User: An aromatic phenylalanine sits on a helix of lithostathine, among leucine, methionine and polar side chains. What does that site want from a minibinder?

The target is: MTRNKYFILLSCLMVLSPSQGQEAEEDLPSARITCPEGSNAYSSYCYYFMEDHLSWAEADLFCQNMNSGYLVSVLSQAEGNFLASLIKESGTTAANVWIGLHDPKNNRRWHWSSGSLFLYKSWDTGYPNNSNRGYCVSVTSNSGYKKWRDNSCDAQLSFVCKFKA

The starting binder is: DEERERRVARLRPINLKIIRRWAERQGEADPKAFLSSPERLRAAANDPSIPIPIRFQIARLLPQIAEARREKEQQ

Computed backbone of the complex, before any changes:
């Protein structure tokens, strides 16, 4: 039996949430988000780690097969920590795992394939690499899958899809 | 949608590769036969023990595989 409380833990709380405690709804089991068996829930999305190795563009295209799916965006440190845990729990030995960040115009302006606004940054020391530039972004095993590096978009890496149930 | 059709065409060989590798990891003796059987693919697409990305990929391929088999049977 799968525990669907990957992030949202639950307590018997009333609807009376303080204005600052809007997260009280978050602590209840969310009847609004039910992810398919085998995928992982966080906030309002589902996540799936794929062990298969694809280029960045192929991986993003693969993720688009799912409902509103794309290569994972990482929009906060909490989401980054969840993603790192998801990858570690897979048992992978991958040194790099694709995320949905890329530089489509090769001008060091980074974009999430999801279209989400790029505000949160978690670059590893020395990245993005200006001496040997990459235009697609992965998380690294050396950082516990929490820090980012730029890579050649043609690299064949495992990846995480983010989608709606 | 010419853009959508181009994406689907590029996606098809990727989907087949992923499903074939998955079948091999499950111990399937003949992945090629599995991928050519609309009946087995339909059963897999509806099997909740199979990972959701694999089920989605199978469901997207099913109509093309069934059509290809019908065309072969009419020759």
């Amino acid at each position: 039996m799968t525990r669907n409380k990957y992030f949202i833990l639950l307590s018997c709380l009333m609807v009376l949430s303080p204005s600052q405690g809007q997260e009280a709804e978050e602590d209840l089991p969310s009847a609004r988000i039910t992810c398919p068996e085998g995928s992982n829930a966080y906030s309002s999305y589902c996540y799936y780690f794929m062990e298969d190795h694809l280029s960045w563009a192929e991986a993003d295209l693969f993720c688009q097969n799912m409902n509103s799916g794309y290569l994972v965006s990482v929009l906060s440190q909490a989401e980054g920590n969840f993603l790192a845990s998801l990858i570690k729990e897979s048992g992978t030995t991958a040194a790099n795992v694709w995320i949905g960040l890329h530089d489509p115009k090769n001008n060091r302006r980074w974009h999430w394939s999801s279209g989400s606004l790029f505000l949160y940054k978690s670059w590893d020391t020395g990245y993005p690499n200006n001496s040997n530039r990459g235009y697609c972004v992965s998380v690294t095993s050396n950082s516990g899958y929490k820090k980012w590096r730029d890579n050649s978009c043609d690299a064949q890496l495992s990846f995480v899809c983010k989608f709606k149930a | 949608d010419e853009e959508r059709e181009r994406r689907v065409a590029r996606l098809r060989p990727i989907n087949l590769k992923i499903i074939r590798r998955w079948a091999e990891r499950q111990g399937e003796a003949d992945p090629k036969a599995f991928l050519s059987s609309p009946e087995r693919l339909r059963a897999a697409a509806n099997d909740p023990s199979i990972p959701i990305p694999i089920r989605f990929q199978i469901a997207r391929l099913l109509p093309q595989i069934a059509e290809a088999r019908r065309e072969k049977e009419q020759q």

Reply: That residue is the target's F62, and the binder faces its neighborhood with helices 1 and 4. All structures and binding outcomes here come from computation, and none has been measured. Each round makes substitutions in the incumbent, the best binder so far, and is judged against it.

User: With N15Y, is binding to the target tightened or loosened?

Reply: Seemingly neither, in the prediction. The helix 1 asparagine hydrogen-bonds to target N65. Tyrosine keeps that bond and also rests against N65, with no evident benefit, so the starting design stays.

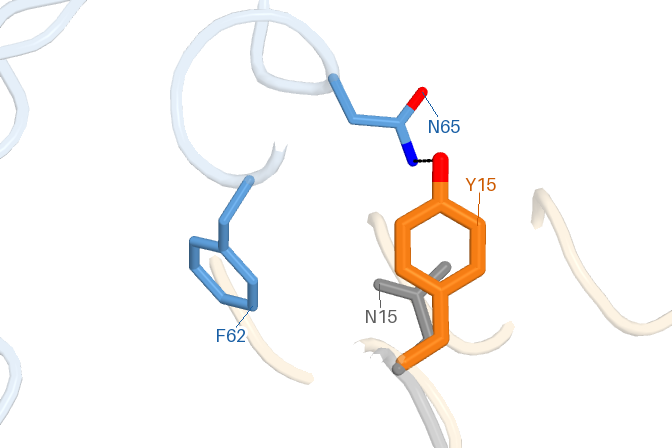
N15Y near target F62 and N65, with the old side chain gray, the new one orange and target residues blue. Throughout, dashed lines are the polar contacts of just the one model drawn; the text goes by what most predictions agree on, which may be fewer bonds.

User: Give me a call on L11P: keep, cut, or indifferent?

Reply: Cut; predicted binding worsens. Leucine lies against target L61 and N65, whereas the variant cannot be placed reliably. Proline probably both removes that nonpolar contact and disturbs helix 1.

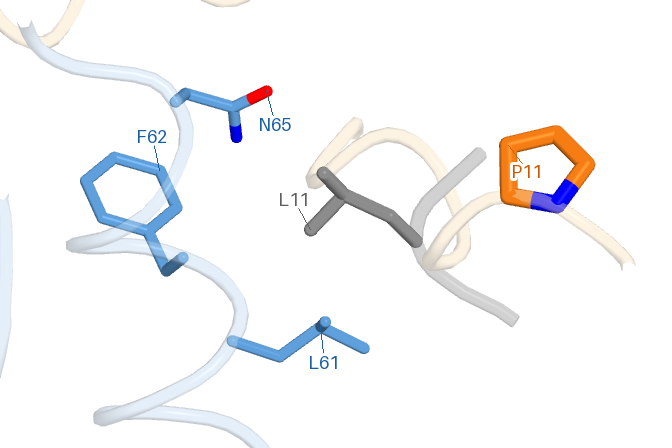
L11P overlaid on the earlier pose, beside target L61, F62 and N65.

User: Explain how R21V+R25E changes binding.

Reply: It erodes modelled binding. On helix 1, R21 grazes target D52 and H53, and R25 forms a salt bridge with D52. The variant's pose is uncertain. Removing positive charges and adding an acid near aspartate plausibly hurts, but neither substitution is isolated.

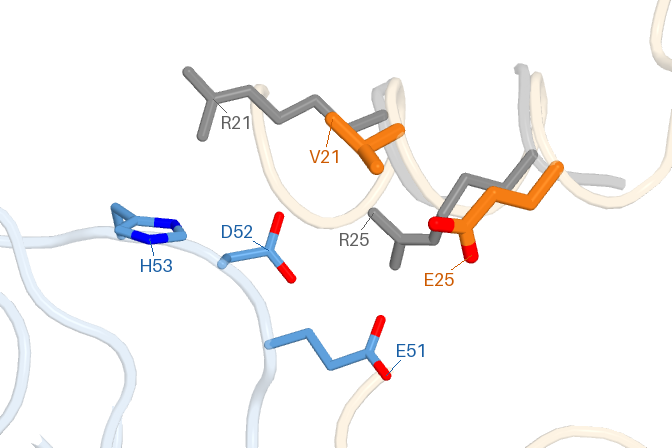
R21V+R25E overlaid on the earlier pose, near target E51, D52 and H53.

User: Does F56E reduce binding to the target?

Reply: No, computed binding holds. The helix 4 phenylalanine leans on target M66, while glutamate only brushes N65 and M66. That ring contact apparently contributes little.

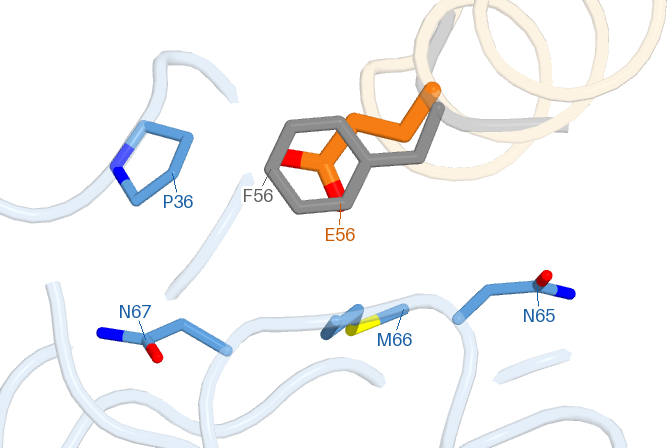
F56E with target P36, N65, M66 and N67.

User: With I14W+I18E, is binding tightened or loosened?

Reply: Loosened, by the look of the prediction. On helix 1, I14 meets target L54 and E58, and I18 meets target D52 and F62. No dependable pose emerges afterward. Tryptophan may be too bulky, or glutamate may be unwelcome between an acid and an aromatic ring.

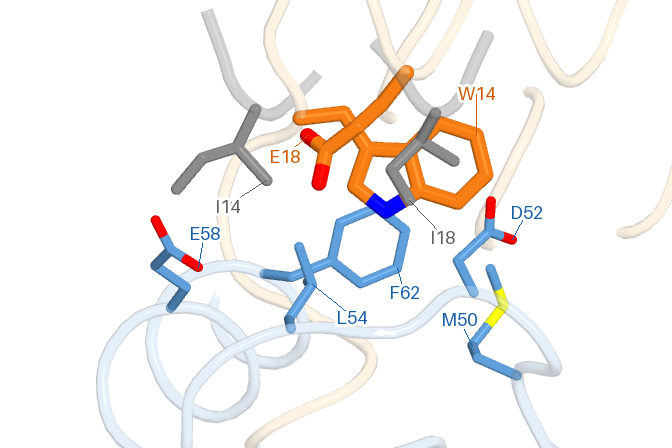
I14W+I18E overlaid on the earlier pose, near target D52, L54, E58 and F62.

User: Your call on P48R: keep, cut, or indifferent?

Reply: Indifferent; predicted binding is flat. This loop proline hardly reaches target E37, and arginine does no more, despite its complementary charge.

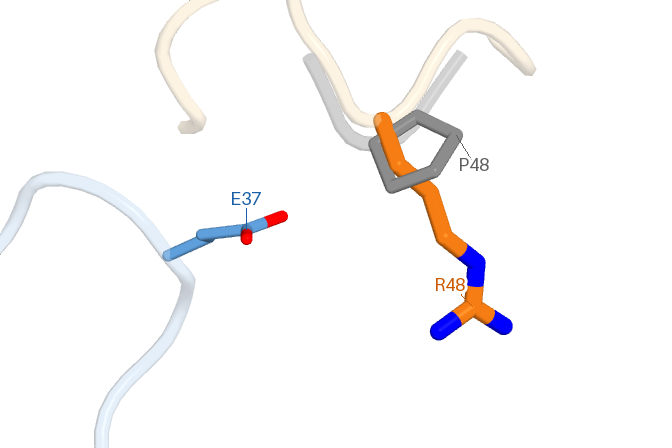
P48R beside target E37.

User: How does P48K change binding?

Reply: It leaves expected binding as is. Lysine also just skims target E37. Opposite charges at an interface's rim often gain little, because water already satisfies them.

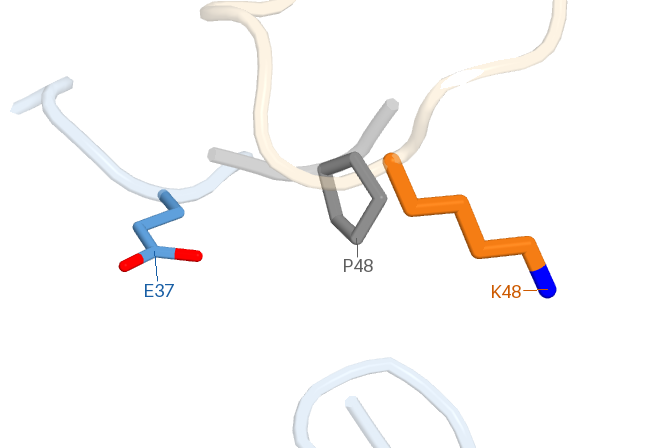
P48K beside target E37.

User: Does R25K reduce binding?

Reply: No, modelled binding holds. Arginine's salt bridge to target D52 gives way to one from lysine to target E51. Either positive side chain seems to suit this acidic stretch.

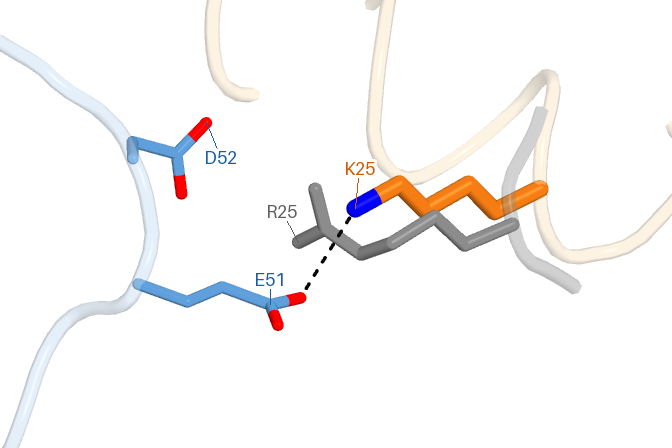
R25K with target E51 and D52.

User: Does I18R tighten binding or loosen it?

Reply: It is predicted to loosen it. Isoleucine sits against target D52 and F62, and the arginine variant has no trustworthy placement. Although D52 offers an opposite charge, nonpolar contact with F62 probably matters more here.

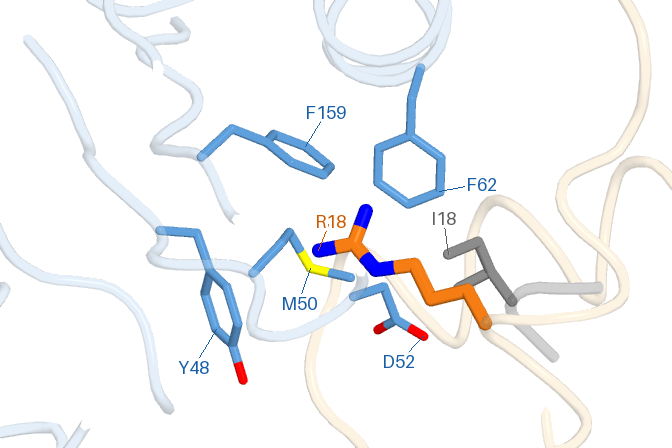
I18R overlaid on the earlier pose, near target M50, D52 and F62.

User: Give me a call on N15T+I18R: keep, cut, or indifferent?

Reply: Cut; computed binding worsens. The hydrogen bond to target N65 and the contact with target F62 are both at stake, and the new pose is unresolved. I18R is unfavorable alone, so threonine's own effect remains unknown.

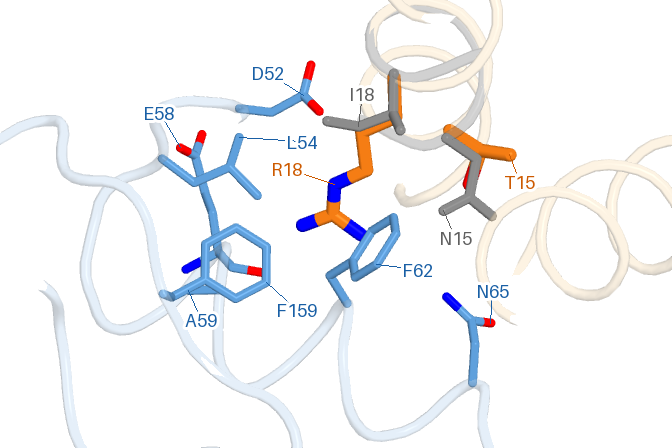
N15T+I18R overlaid on the earlier pose, near target D52, F62 and N65.

User: Briefly, how does I52Q change binding?

Reply: Predicted binding stays about level. The helix 4 isoleucine touches target P36 and Y48, while glutamine retains only P36. Binder F56 gains contact with target N65, and binder R60 loses its hydrogen bond to that residue's backbone. The position seems to tolerate a polar side chain.

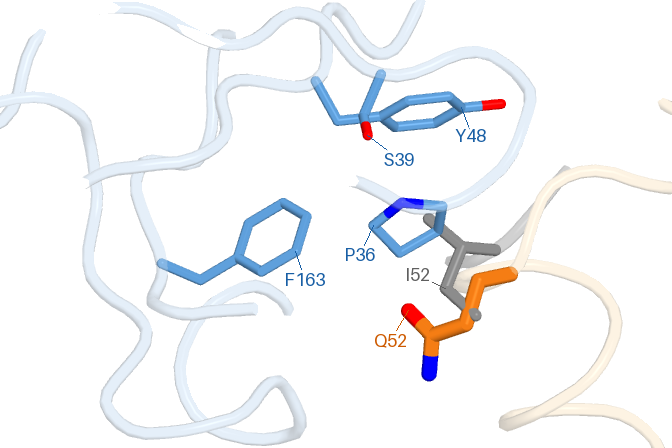
I52Q with target P36, S39, Y48 and F163.

User: Does I14M reduce binding?

Reply: No, it holds in the prediction, though the pose is uncertain. Methionine might preserve isoleucine's contact with target L54 and E58, but no reliable structure confirms that. The starting design remains the incumbent.

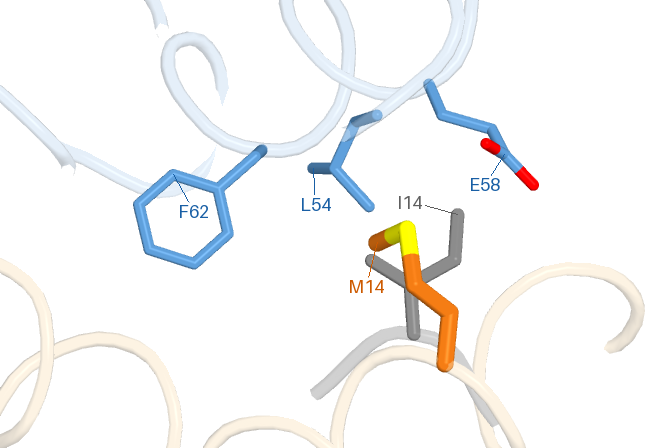
I14M with target L54, E58 and F62.

User: With Q57I, is binding tightened or loosened?

Reply: Tightened greatly, by the look of the model. The helix 4 glutamine lies against target F62 and N65 and hydrogen-bonds to N65. Isoleucine keeps both contacts without the bond, while binder K17 gains a salt bridge to target E58. A nonpolar side chain likely suits the F62 ring better than an amide, which is costly to strip of water. Q57I is carried forward in the new incumbent.

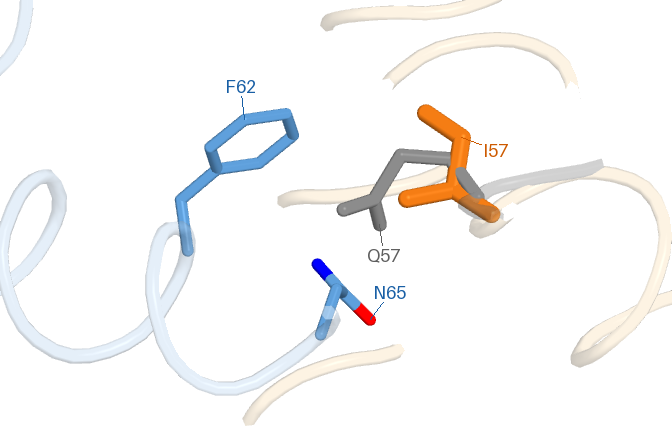
Q57I with target F62 and N65.

User: Keep, cut, or indifferent on R10E?

Reply: Indifferent; expected binding is flat. The helix 1 arginine rests on target L61, which glutamate scarcely reaches. Neither that contact nor the positive charge appears essential.

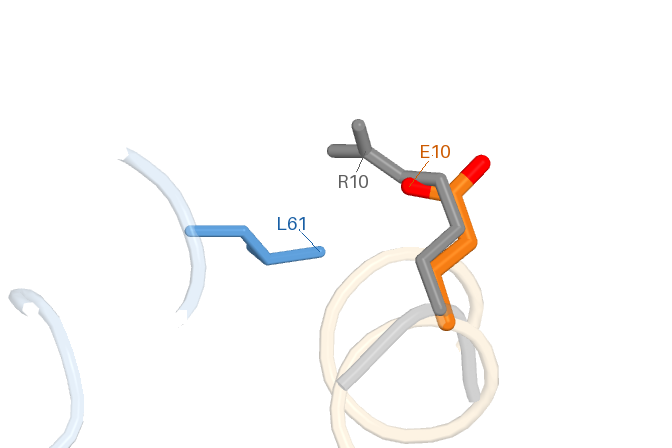
R10E beside target L61, with the old binder overlaid on the new pose.

User: Explain how L11H+R25H changes binding.

Reply: It erodes predicted binding severely. Binder L11 covers target L61 and N65; histidine instead contacts target L61 and Q64, hydrogen-bonding to Q64 and the L61 backbone. Binder position 25 loses its salt bridges to target E51 and D52, and binder I14 loses contact with L61. The new hydrogen bonds apparently cannot repay these losses, though the blame cannot be divided between the substitutions.

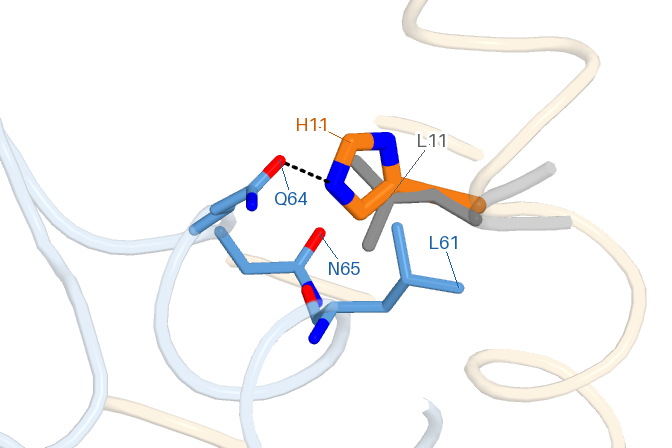
L11H with target L61, Q64 and N65, the old binder overlaid on the new pose.

User: Does P53M+Q64L reduce binding?

Reply: No, it greatly increases computed binding. On helix 4, the incumbent's P53 touches target Y48, M50 and F62, and methionine reaches M66 as well. The binder's own position 64 makes no lasting target contact before or after. Binder F56 moves from target M66 to N65, and binder I52 leaves target P36. Flexible methionine plausibly fills this hydrophobic patch better, but Q64L could contribute indirectly. Both join Q57I in the incumbent.

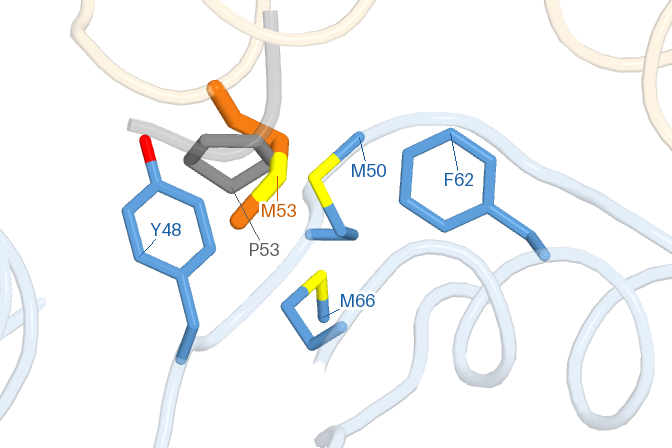
P53M with target Y48, M50, F62 and M66.

User: With Q26E+A29P, is binding tightened or loosened?

Reply: Seemingly neither, as modelled. Binder positions 26, in helix 1, and 29, in a loop, have no stable target contact in either form. Binder R21 gains a salt bridge to target D52, without evident benefit.

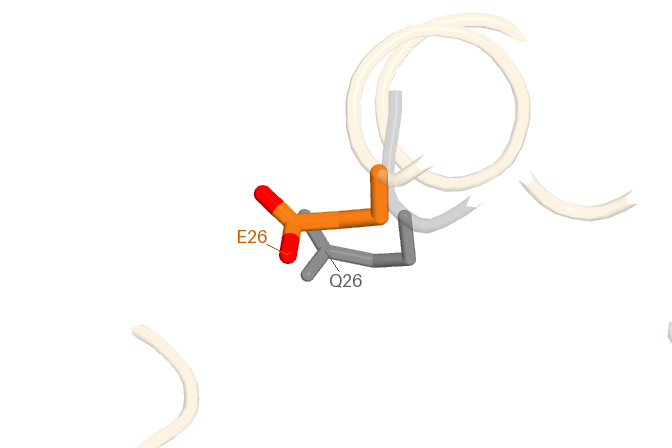
Q26E, with no target residue close enough to draw.

User: And your call on Q26E alone?

Reply: Indifferent; predicted binding is flat. Neither glutamine nor glutamate engages the target steadily. The pose shifts and binder R7 comes against target Q64, but the incumbent stays.

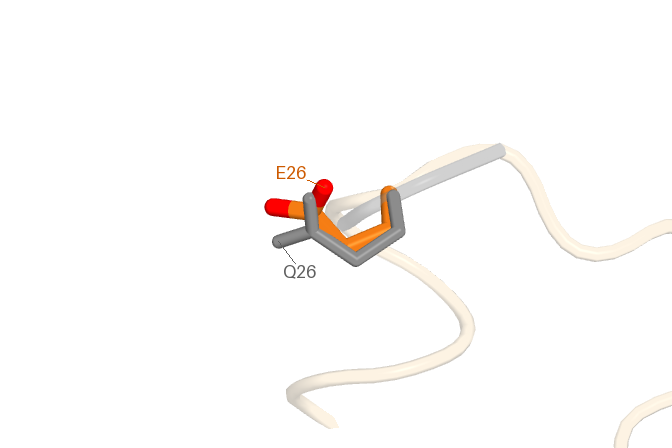
Q26E alone, with no target residue within drawing range.

User: How does N15Y+R60N change binding?

Reply: It erodes modelled binding. Tyrosine keeps the hydrogen bond to target N65 and adds contact with target F62. On helix 4, arginine's bond to the N65 backbone disappears, as the shorter asparagine hardly reaches. The pose shifts: binder I14 trades target F62 for L54, binder I18 trades target L54 for M50, and binder F56 leaves N65. N15Y was neutral alone, which casts suspicion on R60N, but that was in the starting design, and the same backbone bond was lost harmlessly with I52Q.

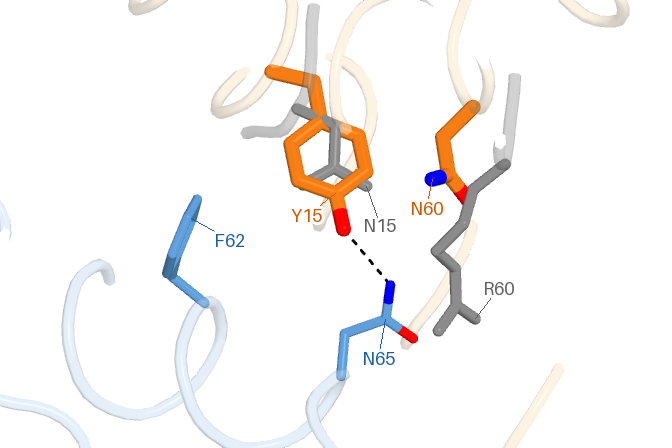
N15Y+R60N with target F62 and N65.

User: Which design comes out best overall?

Reply: The one carrying P53M+Q57I+Q64L, which is predicted to bind far better than the start and has a confidently modelled interface.

Its sequence is: DEERERRVARLRPINLKIIRRWAERQGEADPKAFLSSPERLRAAANDPSIPIMIRFIIARLLPLIAEARREKEQQ

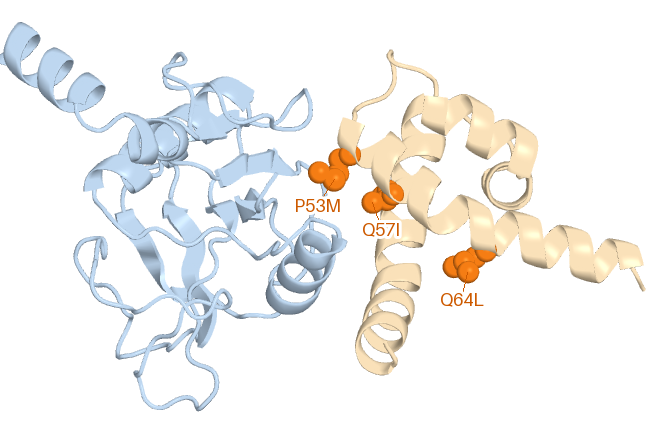
The final complex, with the target pale blue, the binder pale orange and the side chains of P53M+Q57I+Q64L as orange spheres.

User: So what does this target want from a binder?

Reply: The predictions favor nonpolar coverage of target F62 and its neighbors. Binder L11, I14 and I18 supply it from helix 1, also reaching target L61 and L54. From helix 4, binder I57 meets the ring, while M53, favored together with L64, spans target Y48, M50, F62 and M66.

Around that core, they favor a positive side chain at binder position 25, facing target E51 or D52. The best model also pairs binder K17 with target E58, and has binder N15 and R60 hydrogen-bonding to target N65. Binder positions 10, 26, 48, 52 and 56 tolerate the substitutions tried, without gain.

The predictions argue against proline at binder position 11 and charge at 18. Less directly, from paired substitutions, they warn against losing the positive charge at 25 or trading nonpolar contact at 11 for extra hydrogen bonds.